Designing a minibinder for dTDP-4-dehydrorhamnose 3,5-epimerase

The starting design is a helical minibinder of 87 residues, set against the first stretch of a bacterial enzyme, dTDP-4-dehydrorhamnose 3,5-epimerase.

Starting design: QSAYDRLLRMQQEVLRLMQKLQRVQLKLDSPGGTKKDRKEFKKLIKQYKKALKKLKKAVKKHGNFASKRQIRILEKVLAKAEKKLKQ

Target: MMLPFVTPLKRIPTPKGDVLHGIKATDSGFEGFGEAYFTHIHHQETKGWKRHNRMTLNLICPYGKIKVTVRDEKNIVLEALLSPDQAETYQRLTVPPGYFVAFTGLAKGDSLLLNVASIMHDKNEADTVPLNYFDP

Modelled complex:
């Protein structure tokens, strides 16, 4: 089984504003381009669970702070903090097909999550279940 | 079940080492990279390579197609790091 993983990203200071690197065509975890979209999340809100069965996700937080939880039906496989505000959290999360994903806004205001997806949106390849689905 | 749990832990350990390796590599790509950072980079390459060899053996025995694809990704990361060390 292929596991999700994080890749550290460059944030380059410049006098007029920082350059935040995202993703390159040659990066590990890039499986081609289908679409890119941003999702907002409010303070302390959680969205999920969603499983993509064909799409590879490449997730970046360019603003705010987000906790992403990745799991299968039995176990949490990875939890990652995504934020541009610290070197340790400015990172891209790659999620292979087949995992359930939820994310929580940790910033005082809104946070943004960018998905650079390997395929275009297709309802037939994704599953959605309630947030309490994995509760005992 | 126990064999899958061991494989999972081995994959997670290699990914943990990969993350550490890539963080030091970013430091070396910046003006602030030091001789101490380069020594740490060399140490992490050795640790990562050893862990990856163990994982490859385990995946060959018990792995599926998705595990073999991840091995290819992990090998590309090693190759890039070794090329950087030579610079």
């Amino acid at each position: 089984m292929m596991l999700p993983f994080v890749t550290p990203l460059k944030r380059i200071p410049t006098p007029k504003g920082d350059v935040l690197h995202g993703i390159k065509a040659t990066d590990s975890g890039f499986e081609g381009f289908g679409e890119a979209y941003f999702t907002h999340i409010h303070h302390q809100e959680t969205k999920g669970w969603k499983r993509h069965n064909r799409m590879t996700l490449n997730l970046i937080c360019p603003y705010g702070k987000i906790k992403v939880t990745v799991r299968d039906e039995k176990n949490i496989v990875l939890e990652a903090l995504l934020s541009p505000d610290q070197a340790e959290t400015y990172q891209r999360l790659t999620v292979p097909p087949g995992y359930f994903v939820a994310f929580t806004g940790l910033a005082k205001g809104d946070s943004l999550l960018l998905n650079v997806a390997s395929i275009m949106h297709d309802k037939n390849e994704a599953d959605t279940v309630p947030l309490n689905y994995f509760d005992p | 079940q126990s064999a899958y749990d061991r494989l999972l832990r081995m994959q997670q350990e290699v990914l943990r080492l990969m993350q550490k390796l890539q963080r030091v590599q970013l430091k070396l790509d910046s003006p602030g990279g030091t001789k101490k950072d380069r020594k740490e980079f060399k140490k992490l390459i050795k640790q990562y390579k050893k862990a990856l060899k163990k994982l490859k053996k385990a995946v060959k025995k018990h792995g599926n197609f998705a595990s073999k694809r991840q091995i290819r990704i992990l090998e590309k990361v090693l190759a890039k790091a070794e090329k950087k060390l030579k610079q």

The binder's helix 1 runs along the target from M1 to K10, while helix 3 and the loop before it meet target M1, M2, L3 and F5. All structures and shifts in binding here are computed, and none is confirmed by measurement. Each candidate changes the template, meaning the best binder so far.

1. L26 packs against target P8, L9 and K10, and N64 hydrogen-bonds to the backbone of target M1. Would L26R with N64F outcompete the template? Result: No, it is predicted to lose badly. No reliable bound arrangement emerges. Phenylalanine cannot make that hydrogen bond, and arginine may be repelled by target K10.

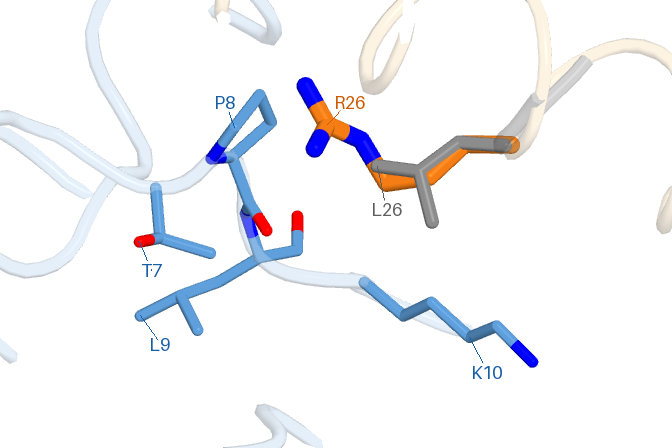
L26R overlaid on the template's pose near target P8, L9 and K10, with the old side chain gray, the new one orange and target residues blue. These views use one predicted model apiece and draw its polar contacts as dashes; a bond that most other predictions lack is treated as absent in the text.

2. Q22 and L26 both rest on target P8, and S67 bonds to the backbone of target M1. Would one expect Q22E, L26A and S67T to weaken binding? Result: Yes, far weaker binding is expected. The model cannot place this binder confidently. Alanine may cover too little, or threonine may crowd the target's tip.

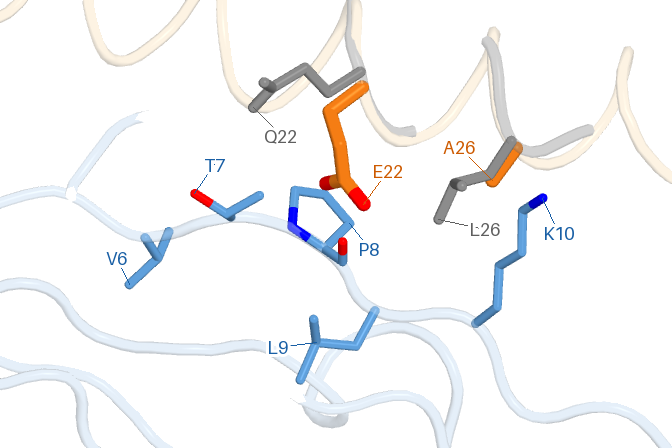
Q22E and L26A overlaid on the template's pose near target P8, L9 and K10.

3. Does S67A alone, which removes serine's hydrogen bond to target M1, improve or spoil binding? Result: It is predicted to improve it, and becomes the template. A67 only grazes target M1. The contacts do not explain the gain, though alanine may steady the helix.

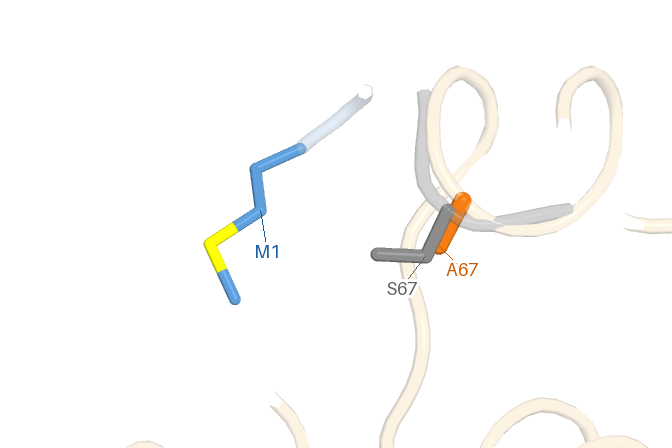
S67A beside target M1.

4. L8 lies against target M1 and L3, and A66 against target M1. Would L8Q with A66M beat the template? Result: No, the prediction is a loss. M66 adds contact with target M2, but Q8 keeps only target L3. A polar amide probably suits this oily patch poorly.

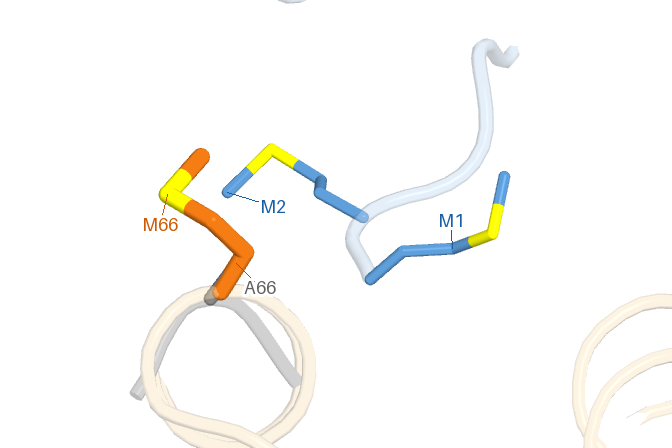
A66M beside target M1 and M2.

5. R23 touches target P8 and hydrogen-bonds to target A87, E88 and Q91, while I73 packs on target M2 and F5. Should R23N with I73V bind less well? Result: Yes, weaker binding is predicted. N23 loses those bonds, and V73 gives up target M2, though its backbone bonds to target S28. Both replacements may be too short.

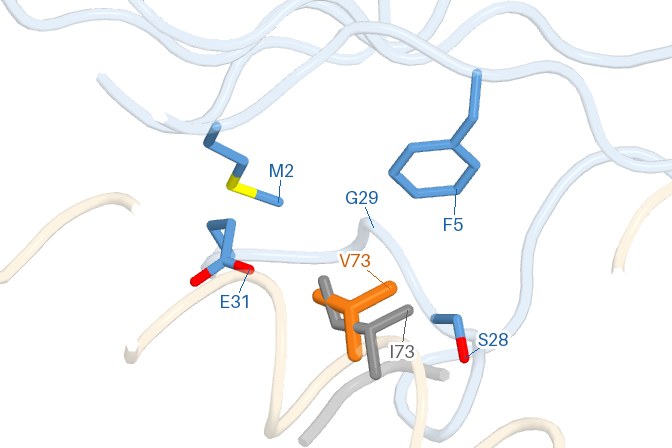
I73V near target M2, F5 and S28.

6. L8 covers target M1 and L3, D29 grazes target K10, and A66 and A67 sit by target M1. Do L8K, D29E, A66V and A67M help or hurt? Result: They are predicted to hurt greatly. E29 forms a salt bridge with target K10, and V66 and M67 pack on target M1, but K8 hardly touches the target and N64 loses its hydrogen bond. Added charge and bulk may dislodge the target's tip.

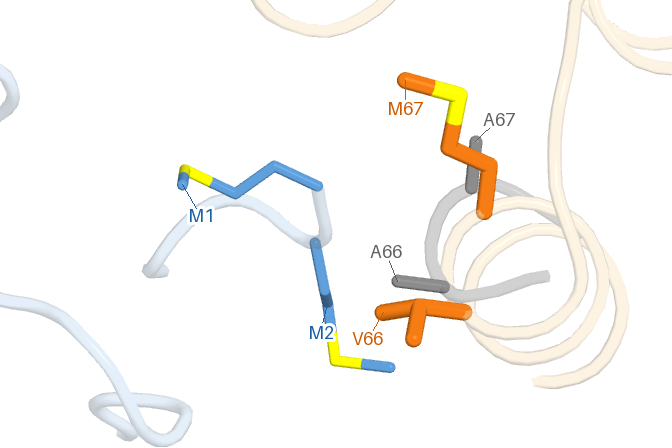
A66V and A67M beside target M1 and M2.

7. Q70 packs on target M2 and L3 and bonds to the latter's backbone, while L8 contacts target M1 and L3. Would L8W with Q70S outcompete the template? Result: No, it is expected to fall far behind. No dependable pose appears. Serine is probably too short for that bond, and tryptophan may be too large.

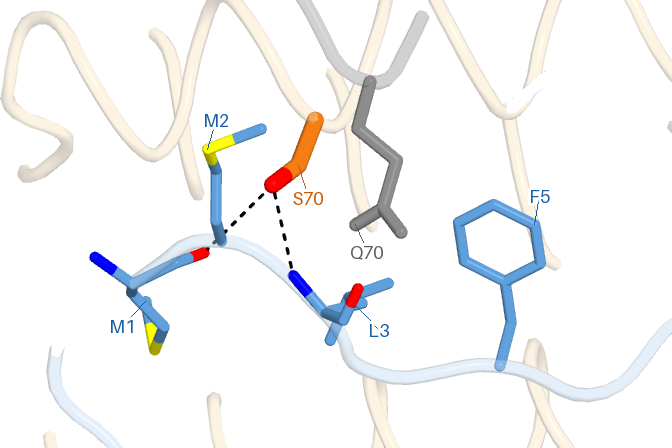
Q70S near target M2 and L3.

8. R23 reaches target A87, E88 and Q91, R69 pairs with target E31, Q70 bonds to target L3, and K80 brushes target T26. Would one anticipate weaker binding from R23L, R69D, Q70I and K80Q? Result: Yes, much weaker binding is predicted. Its placement is uncertain. Leucine and isoleucine side chains cannot hydrogen-bond, and aspartate may repel target E31.

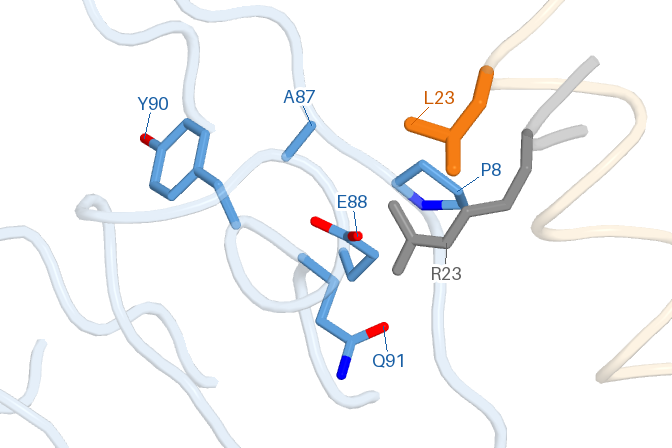
R23L near target P8, A87, E88 and Q91.

9. Q19 rests on target V6, while N64 and Q70 bond to the backbone of target M1 and L3. Do Q19E, N64Q and Q70E improve or spoil binding? Result: They are predicted to spoil it. E19 stays on target V6, but both bonds disappear. Q64 may be too long, and E70, unlike glutamine, cannot donate a hydrogen bond.

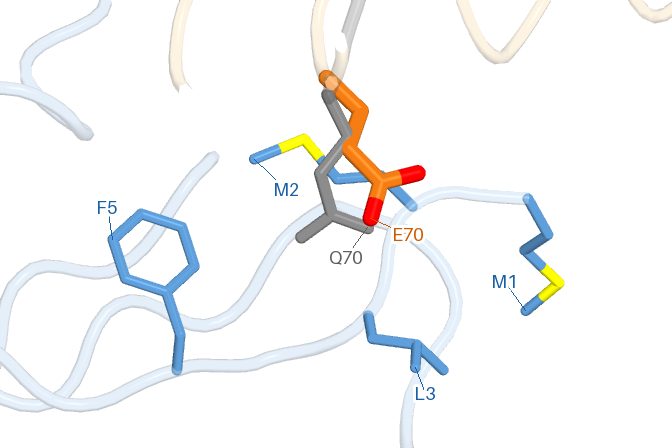
Q70E near target M2 and L3.

10. Q12 skims target L3, and N64 bonds to the backbone of target M1. Would Q12R with N64D outcompete the template? Result: Yes, it is predicted to win, and both changes carry forward. The contacts stay alike, leaving the gain unexplained. Aspartate keeps asparagine's length and may be drawn to the target's positively charged amino terminus.

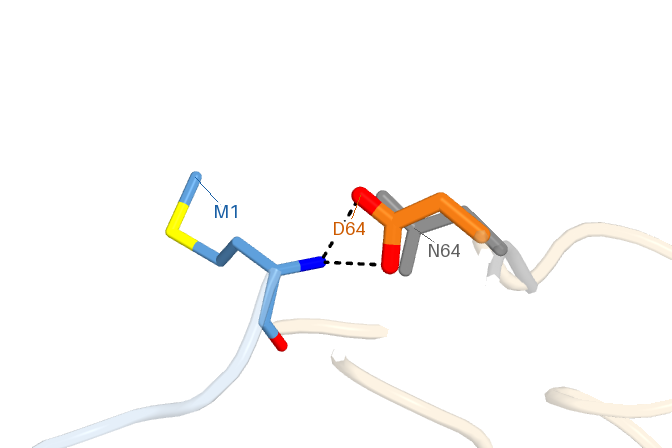
N64D beside target M1.

11. L8 touches target M1, Q11 bonds to that residue's backbone and packs on target L3, I71 has no lasting contact, and I73 meets target M2, F5 and S28. Should L8I, Q11M, I71V and I73M bind less well? Result: No, better binding is expected, and this becomes the template. I8 holds target M1, M11 holds target L3, and M73 keeps target F5 and S28. Position 11 loses its bond, but A67 gains a backbone bond to target M1. Better hydrophobic fit may contribute, though no single change can be credited.

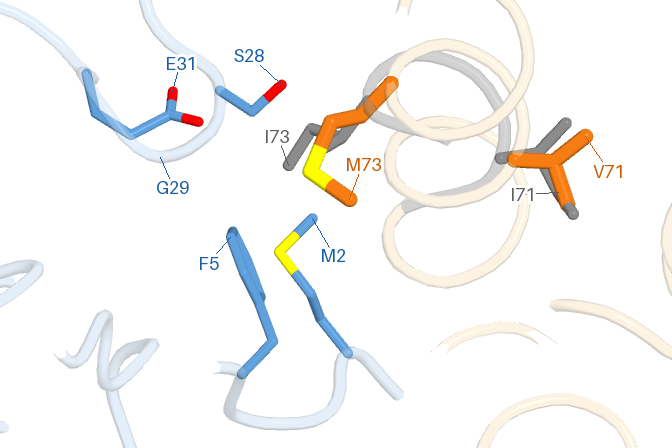
I73M and I71V, with target M2, F5 and S28.

12. L15 nestles against target L3 and F5. Does L15M help or hurt? Result: It is predicted to hurt. M15 touches the same pair, so the cause is unclear, but branched leucine may fit more snugly than flexible methionine.

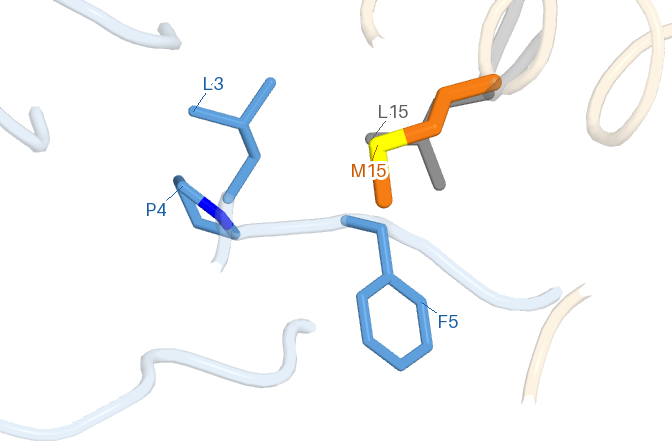
L15M beside target L3 and F5.

13. R69 forms a salt bridge with target E31. Would R69K beat the template? Result: Probably not; they are predicted to be evenly matched, so the template stays. K69 keeps the bridge and adds contact with target M2. Either positive side chain seems to serve.

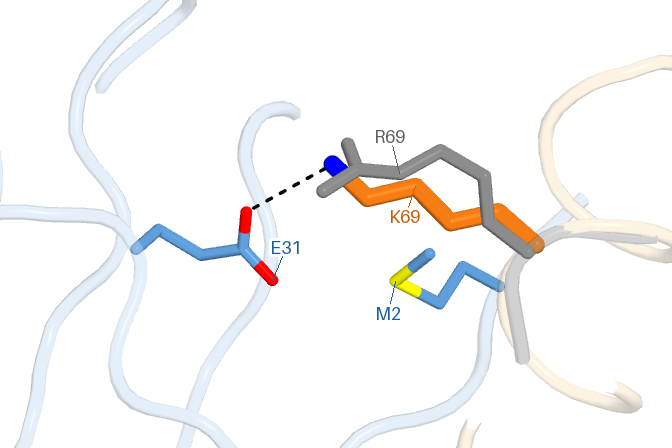
R69K with target M2 and E31.

14. D64 and Q70 bond to the backbone of target M1 and L3, and K80 grazes target T26. Would one expect D64E, Q70E and K80R to weaken binding? Result: Yes, a severe drop is predicted. No convincing pose is found. As in candidate 9, a longer residue at 64 and an acid at 70 may disrupt the backbone bonds.

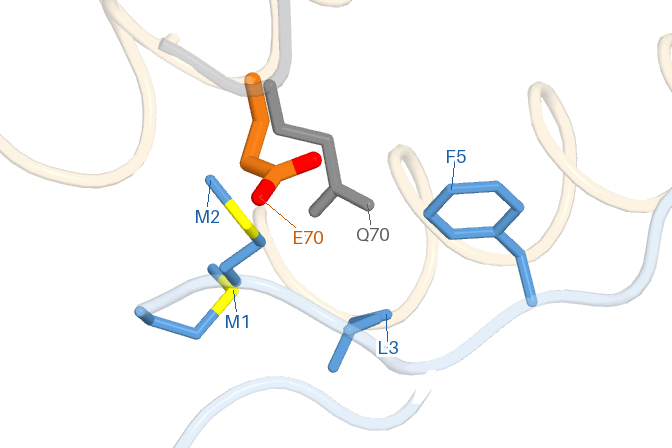
Q70E overlaid on the template's pose near target M2 and L3.

15. M18 packs on target F5, L26 lies on target P8 and K10, and R69 pairs with target E31. Do M18Y, L26N and R69K improve or spoil binding? Result: They are predicted to improve it, and all three join the template. Y18 spreads across target F5, T7 and S28 and hydrogen-bonds to T7. N26 bonds to the backbone of target P8, and K69 keeps the salt bridge. Since R69K alone makes little difference, the other two probably supply the gain.

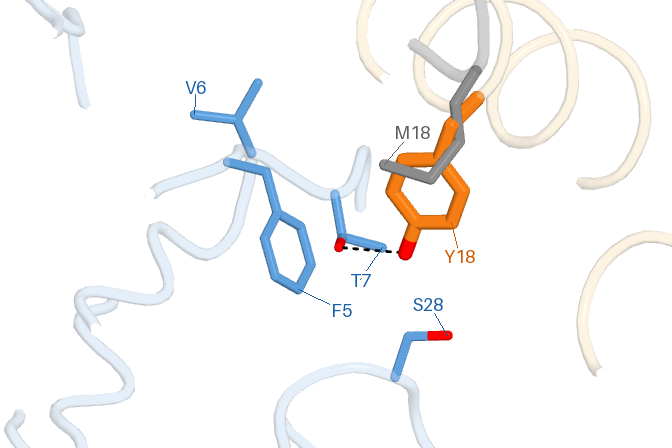
M18Y among target F5, T7 and S28.

16. M11 touches target L3, Q22 rests on target P8, K69 pairs with target E31, and M73 covers target F5 and S28. Would M11F, Q22E, K69Q and M73A outcompete the template? Result: No, it is expected to lose. F11 adds target M1 and E22 stays on target P8, but Q69 loses the salt bridge and A73 leaves target F5. Those losses plausibly outweigh the added contact.

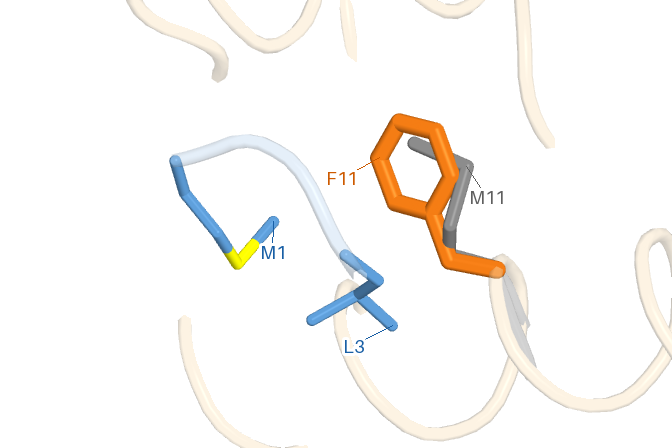
M11F beside target M1 and L3.

17. N26 and Q70 bond to the backbone of target P8 and L3. Should N26H with Q70V bind less well? Result: Yes, far weaker binding is predicted. The model settles on no trustworthy pose. Valine cannot replace glutamine's bond, and histidine may fit asparagine's place poorly.

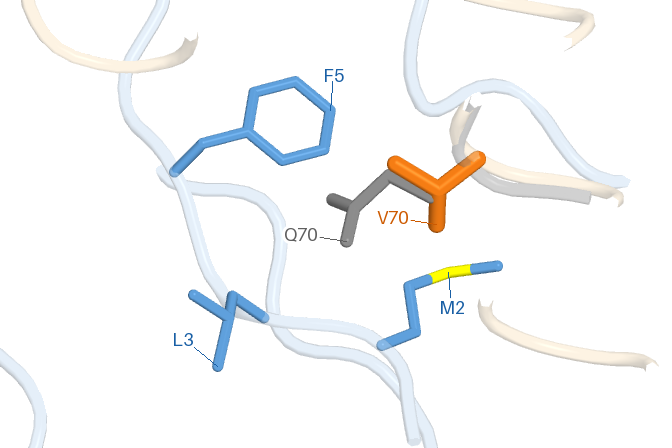
Q70V overlaid on the template's pose near target M2, L3 and F5.

18. R23 packs on target P8 and bonds to the backbone of target A87. Does R23K help or hurt? Result: The prediction suggests neither, so the template stays. K23 keeps target P8 but loses the bond, which therefore seems dispensable.

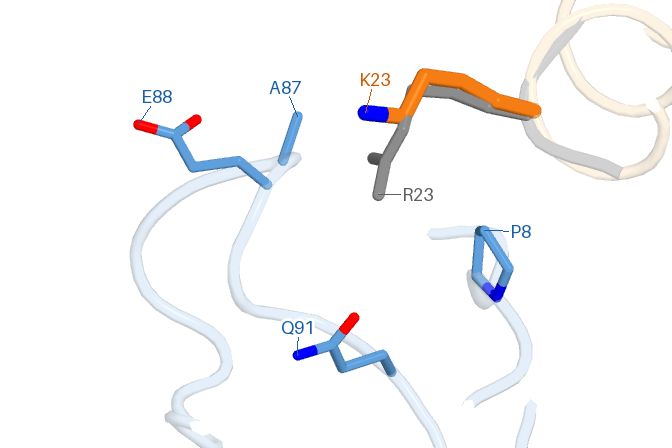
R23K near target P8 and A87.

The best design is candidate 15, which also carries the changes of candidates 3, 10 and 11. It is predicted to bind far better than the starting design, with a confidently modelled interface.

Final design: QSAYDRLIRMMREVLRLYQKLQRVQNKLDSPGGTKKDRKEFKKLIKQYKKALKKLKKAVKKHGDFAAKKQVRMLEKVLAKAEKKLKQ

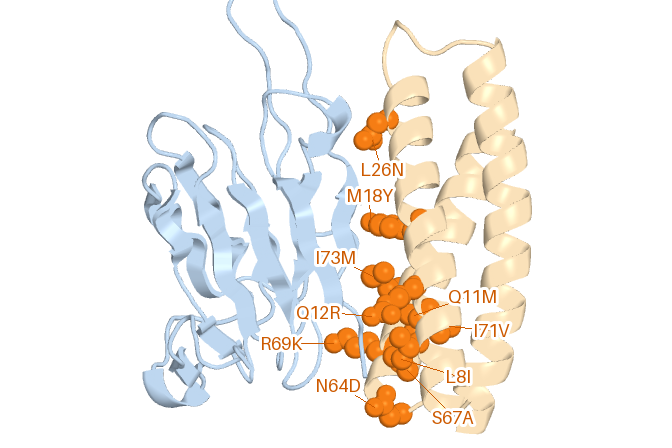
The final complex, with the target pale blue, the binder pale orange and side chains that differ from the start as orange spheres.

The predictions favor a binder that covers the target's hydrophobic opening stretch while hydrogen-bonding to its backbone. Binder I8, M11, L15 and M73 supply the nonpolar surface for target M1, L3 and F5, and Y18 adds both a ring and a bond to target T7. The backbone partners are short, polar D64 for target M1, Q70 for target L3 and N26 for target P8. Small alanine suits position 67, and arginine or lysine suits both 69, opposite target E31, and 23, over target P8.

The predictions disfavor methionine at 15. Less certainly, because these changes come in groups, they argue against replacing Q70, polar or very bulky residues at 8, larger residues at 64, 66 or 67, shorter ones at 23 or 73, and removing the positive charge at 69.